The starting design was a 78-residue minibinder set against an FCP1 homology domain-containing protein from Betaproteobacteria.

Target sequence: MHPILFLDYDGCLHPDDVYCVNGEPVFRTQGAQLFEHAELLAELLEPYPQLKIVLSTSWVRVFDFNRAKGYLPTTLQNRVIGTTYEFCDDAGEWFELSKFDQIMRYVQGHQIQSWLALDDDNNCWPEIFENNLICPYRRIGLGESRVRVELATKLEQLHQNVQ

Starting binder: MLSGSERVRILLRAQFEEVHAYVRRRLRELGLDKQVPEEKFERIYGVMPQKARDPLTILAMVLAVLAGRPDDVVFPFR

The two are predicted to dock like this:
Amino acid sequence: MHPILFLDYDGCLHPDDVYCVNGEPVFRTQGAQLFEHAELLAELLEPYPQLKIVLSTSWVRVFDFNRAKGYLPTTLQNRVIGTTYEFCDDAGEWFELSKFDQIMRYVQGHQIQSWLALDDDNNCWPEIFENNLICPYRRIGLGESRVRVELATKLEQLHQNVQ
Amino acid sequence: MLSGSERVRILLRAQFEEVHAYVRRRLRELGLDKQVPEEKFERIYGVMPQKARDPLTILAMVLAVLAGRPDDVVFPFR
């Protein structure tokens, strides 16, 4: 049984200012770099070799799973086991799901026991699941020390509960 | 009576119906309605991020897809 981190990109690993331009991810303004906090995340996860990543980023839908995964440094790619968009080609109602609903669909469908989500958007998160969410300021992401302390604390708590 | 999650699902469905109705009206005005079956519209709508699901951006993407030029549309990832 592996603890899971549901990982968003925009507003977490870089500021939320990315546009799809000519089929490529581009910052609209100067001063930010795509995935500038990805190595910080890799460092924070290093004590927890059993922790796996599930991609919850819309980059999976805009591109595809393999391309979205491929933007991560290798140390994070090696942890990726799936995406919340694994059923996105099903007819019907998947586009009516909030980010939280998509995560819970994965949690319930895969019987996940221990999980956290890194996502700058807390809309639609029920109070009883707020402790599962690490919610950076979208303009900063993991560059904010408050968020790194919170993530480190919650990762350690998750680790202790698994043992 | 409705949970927050149920309320949000209702709002997201209403958004889809509103955007779909707008796009259908525009496609009929252009004589293109029959070139976009329901399944094709749902796929186009579904791959777009939430903040790009406004009526004008979705119409632009539908038209760009019909023209074989989906990369011509600029949209935010959020």

The binder's first helix lay along the target's Glu93 to Asp101 stretch, and its second helix met target Phe95 and Arg61. Its C-terminal tail ran beside the target strand from Val18 to Val21, ending near target Asp16. All structures and binding outcomes here were computed, and none was measured.

## V47R

With V47R, predicted binding improved over the start, and this candidate became the working design. In helix 2, binder Val47 had rested against target Arg61, whereas the arginine only grazed target Arg61, Val62 and Trp94. These light contacts did not explain the gain.

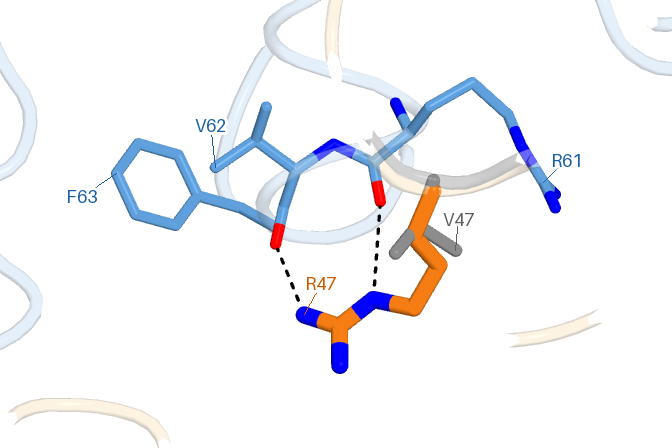
V47R, with the old side chain in gray, the new one in orange and target Arg61, Val62 and Phe63 in blue. In every panel, a dashed line is a polar contact in that particular model; the discussion ignores those that don't recur across predictions.

## F77Y

Once F77Y was introduced, the modelled interaction weakened sharply. In the binder's tail, Phe77 had nestled among target Val18, Tyr19, Cys20, Pro25, Trp59, Val62 and Phe63, pairing its backbone with that of Val18. The tyrosine candidate could not be placed reliably, perhaps because this largely nonpolar pocket had no room for a hydroxyl.

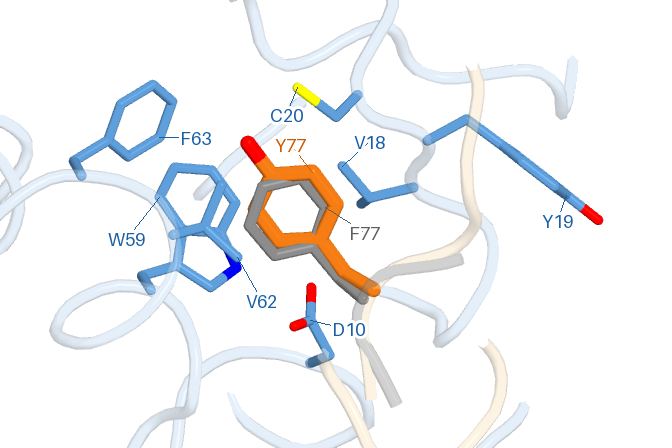
F77Y among target Val18, Tyr19, Trp59, Val62 and Phe63.

## R78N

The predicted affinity with R78N roughly equalled that of the working design, which was retained. The binder's terminal Arg78 had formed salt bridges with target Asp16, Asp120 and Asp121. Asparagine hydrogen-bonded to target Asp16 and, through its backbone, to target Ser58, possibly offsetting the lost bridges.

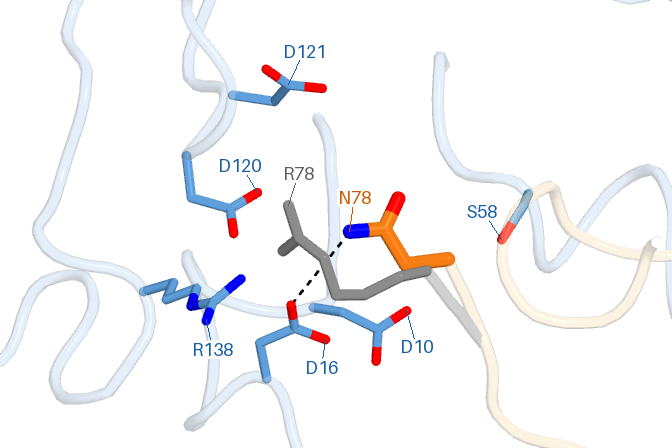
R78N near target Asp16, Ser58, Asp120 and Asp121.

## R78I

R78I made computed binding worse. Isoleucine still touched target Asp16, but a hydrocarbon side chain offered no polar bonds to replace the salt bridges and probably suited these charged surroundings poorly.

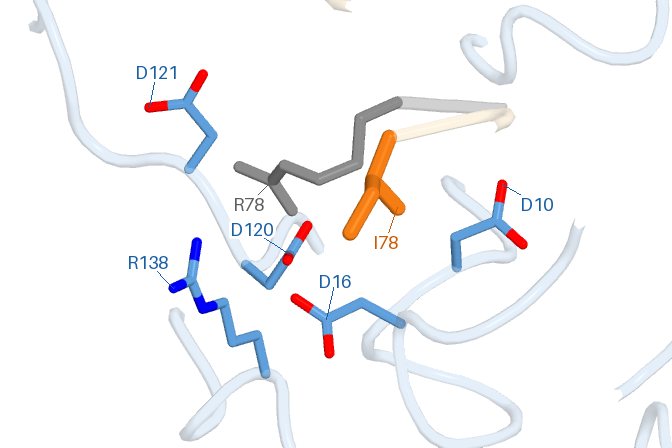
R78I near target Asp16, Asp120 and Asp121.

## F75N

After F75N, the predicted interaction was far weaker. Binder Phe75 had leaned on target Cys20 and Val62 while hydrogen-bonding to the Cys20 backbone. With asparagine, no dependable binding arrangement emerged, suggesting that the tail needed nonpolar bulk here.

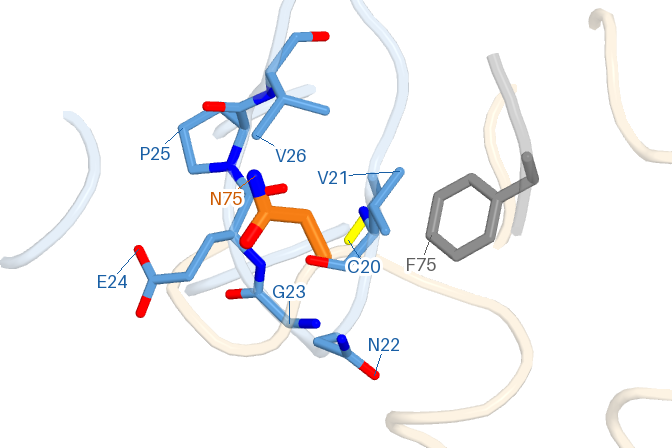
F75N laid onto the earlier design's pose, beside target Cys20 through Val26.

## R78H

The expected affinity with R78H was about level with the working design's, so arginine stayed. Histidine kept contact with target Asp16 without the salt bridges, another hint that they brought little net benefit.

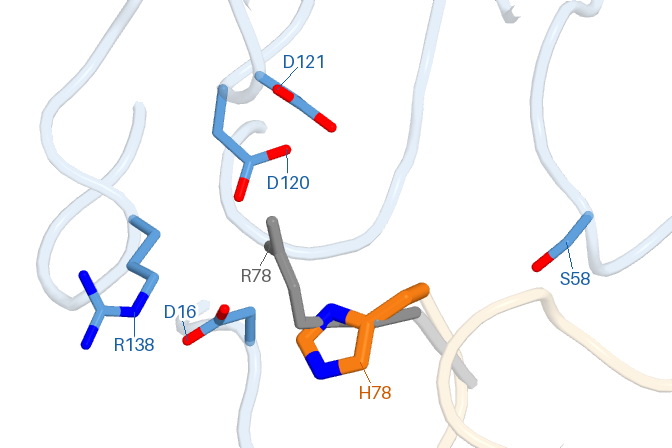
R78H near target Asp16, Ser58, Asp120 and Asp121.

## F16D

With F16D, predicted binding deteriorated greatly. In helix 1, binder Phe16 had lain against target Phe95, and the aspartate candidate gave no trustworthy pose. Replacing an aromatic partner with a charge, close to target Glu96, probably undermined this patch.

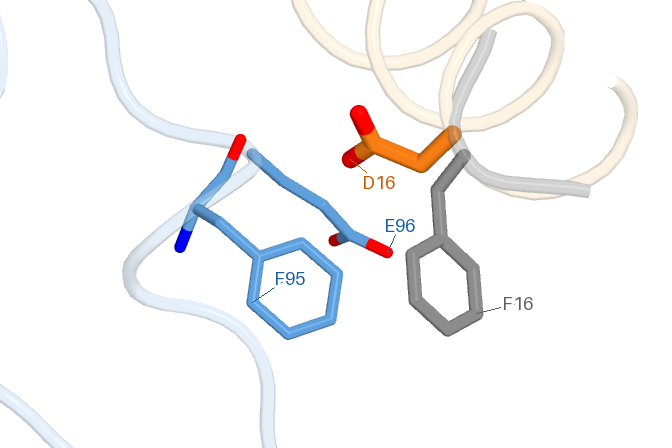
F16D laid onto the earlier design's pose, with target Phe95 and Glu96.

## R78D

Once R78D was made, the modelled interaction strengthened greatly, and the substitution joined V47R in the working design. The binder's last residue gave up its acidic partners to touch target Ser58 and form a salt bridge with target Arg61. The backbones of binder Gly46 and Met48 also gained hydrogen bonds to that arginine, although binder Arg53 now brought a like charge near it. Despite the acidic neighbourhood, target Arg61 appeared to be the more rewarding partner.

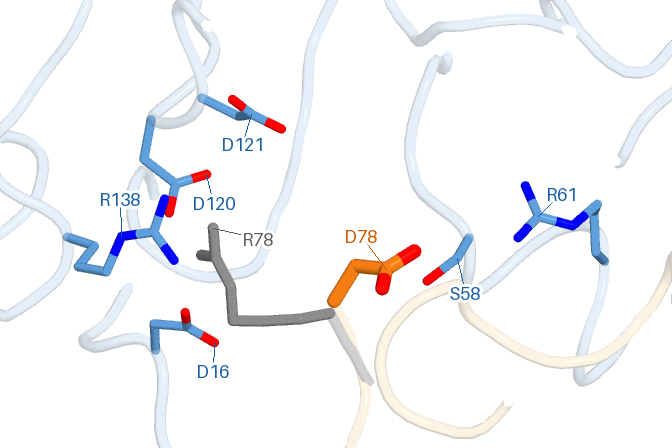
R78D with target Asp16, Ser58, Arg61, Asp120 and Asp121.

## R43N

The affinity predicted for R43N about matched the working design's, and it was not carried forward. In helix 2, binder Arg43 had formed a salt bridge with target Asp89, while asparagine found no lasting partner. Binder Gly46 and Met48 lost their bonds to target Arg61, and binder Asp78 its contact with target Ser58, so none of these seemed essential.

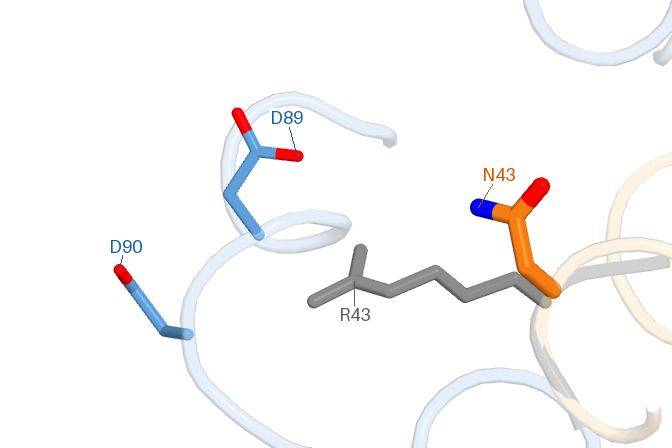
R43N near target Asp89 and Asp90.

## F77W

F77W caused a large fall in computed binding. Binder Phe77 had occupied the pocket around target Val18, Trp59 and Phe63, but the tryptophan candidate could not be positioned with confidence. Together with tyrosine, this suggested a pocket too snug for anything larger than phenylalanine.

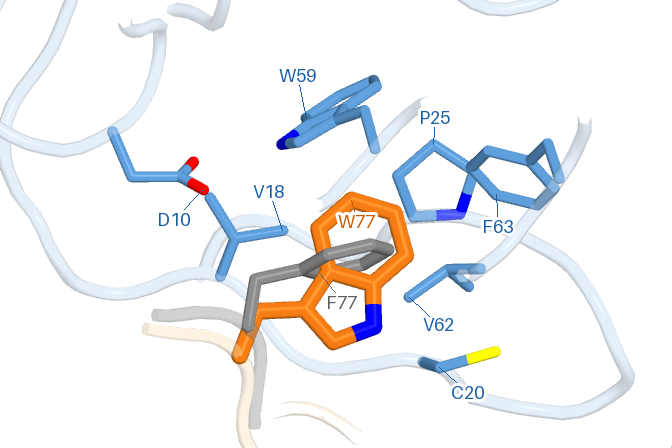
F77W among target Val18, Pro25, Trp59, Val62 and Phe63.

## P76W

With P76W in place, the predicted interaction weakened markedly. Tryptophan touched target Tyr19 as binder Pro76 had, but the binder adopted a different pose. Proline restricts the backbone and may have held the flanking phenylalanines in position.

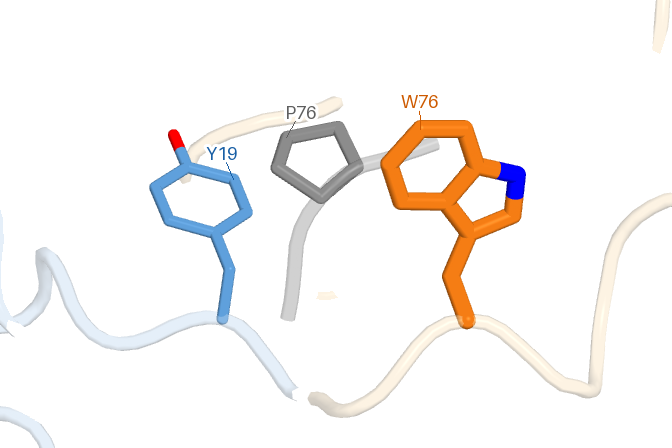
P76W beside target Tyr19, with the old binder laid onto the new pose.

## D78S

The modelled affinity with D78S trailed that of the working design. Serine hydrogen-bonded to target Asp16, but target Arg61 lost both its salt bridge and its bond to binder Met48. Aspartate's advantage therefore seemed to depend on charge, beyond being small and polar.

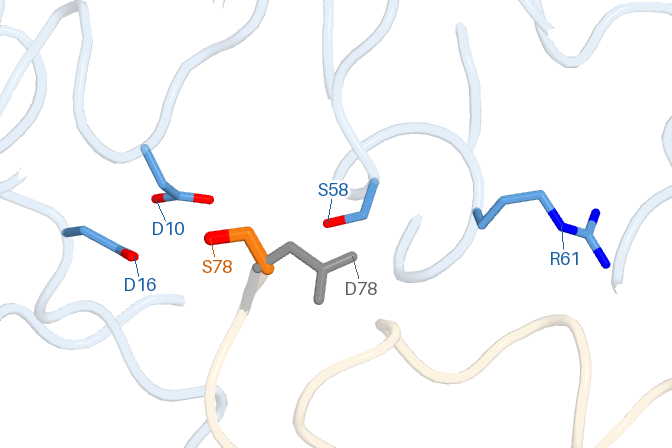
D78S with target Asp16, Ser58 and Arg61.

## F75V

Predicted binding declined with F75V. Valine preserved the backbone bond to target Cys20 but lost the ring's contacts with target Cys20 and Val62. Binder Met48 and Asp78 also let go of target Arg61, and new contacts with target Tyr19 and Ser58 evidently did not compensate. The loss was milder than with asparagine, consistent with both size and hydrophobicity mattering.

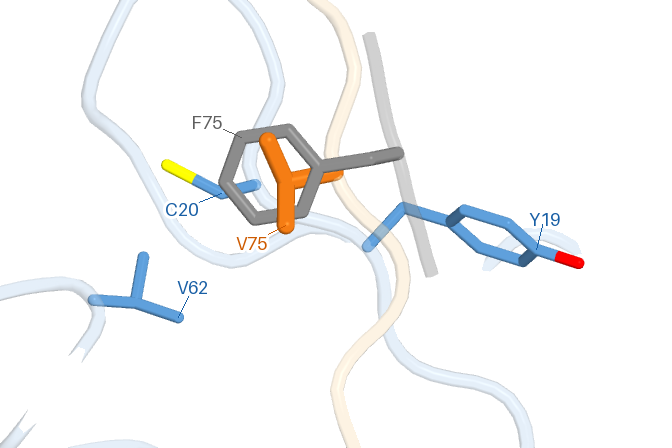
F75V beside target Tyr19, Cys20 and Val62.

## V73N

Once V73N was introduced, the computed interaction weakened. Binder Val73, in the tail, had only brushed target Cys20, and asparagine brushed target Cys20 and Asn22. Farther away, binder Gly46 and Met48 lost their bonds to target Arg61, while binder Arg53 left that residue's vicinity and bonded to the backbone of target Phe95. The contacts offered no clear cause.

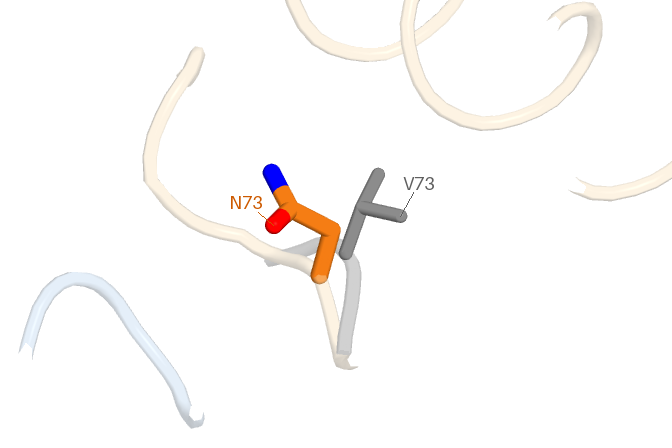
V73N, with no target residue close enough to be drawn.

## R9P

The affinity expected with R9P was about unchanged, and the working design stood. Binder Arg9, in helix 1, had formed a salt bridge with target Asp101, whereas proline scarcely reached target Glu96 and Asp101. Hydrogen bonds from binder Ser5 to target Asp101 and from binder Arg47 and Met48 to target Arg61 disappeared, while binder Arg53 gained one to target Phe95. Proline usually disturbs helices, and the contacts left this tolerance unexplained.

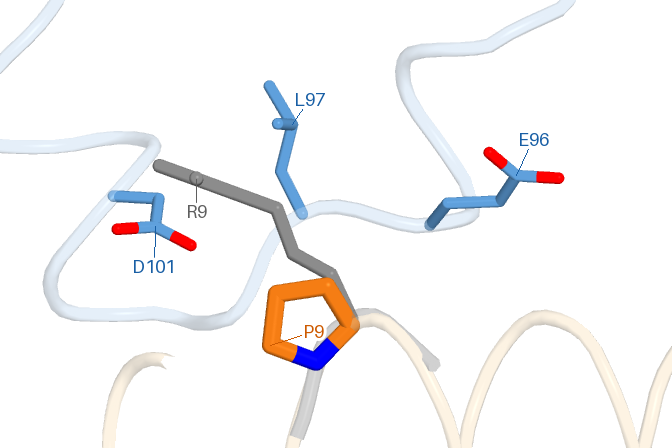
R9P near target Glu96, Leu97 and Asp101.

## L12R

L12R improved predicted binding and entered the working design. In helix 1, binder Leu12 had sat against target Glu96 and Leu97. Arginine kept the first contact and hydrogen-bonded to the backbone of target Leu97, while binder Arg53 bonded to the backbone of target Phe95. A long side chain with a polar tip can both pack and reach backbone carbonyls, which may explain the gain.

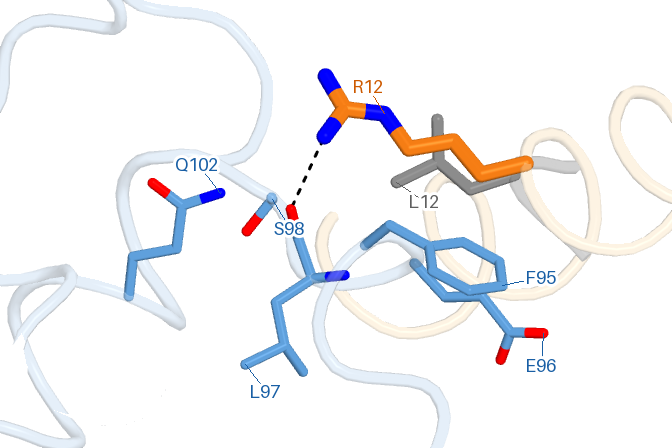
L12R with target Phe95, Glu96, Leu97 and Ser98.

## V8H

After V8H, the modelled interaction remained much the same, and valine was kept. Binder Val8, in helix 1, had touched target Ser98 and Cys124. Histidine added contact with target Leu97 and a hydrogen bond to the backbone of target Glu96. However, binder Arg12 and Arg53 lost their bonds to the target backbone, so the changes may have cancelled.

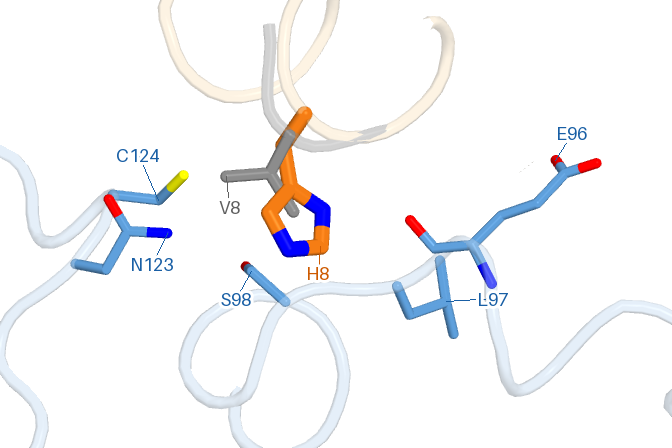
V8H near target Glu96, Leu97, Ser98 and Cys124.

## What the target favored

The best design carried L12R/V47R/R78D and was predicted to bind far better than the start. In its confidently modelled interface, binder Arg47 also hydrogen-bonded to the backbone of target Arg61.

Final binder: MLSGSERVRILRRAQFEEVHAYVRRRLRELGLDKQVPEEKFERIYGRMPQKARDPLTILAMVLAVLAGRPDDVVFPFD

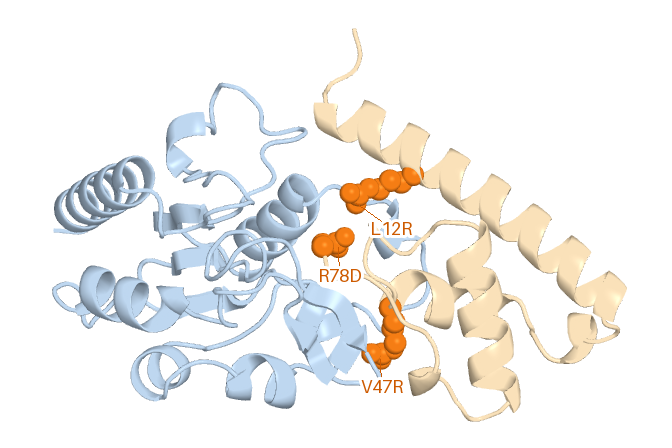
The final complex, with the target in pale blue, the binder in pale orange and the L12R/V47R/R78D side chains as orange spheres.

The predictions favored a binder tail with Phe75, Pro76 and Phe77 along the target strand, and an aromatic binder Phe16 against target Phe95. Around these anchors, they preferred aspartate at binder position 78 to pair with target Arg61, and arginines at binder positions 12 and 47 within reach of the target backbone. Binder positions 8, 9 and 43 tolerated the substitutions tried, without benefit.

The binder changes they disfavored were enlarging Phe77, shrinking Phe75 or making it polar, replacing Pro76 with a bulky ring, putting an acid at position 16 or asparagine at 73, and giving up the negative side chain at 78.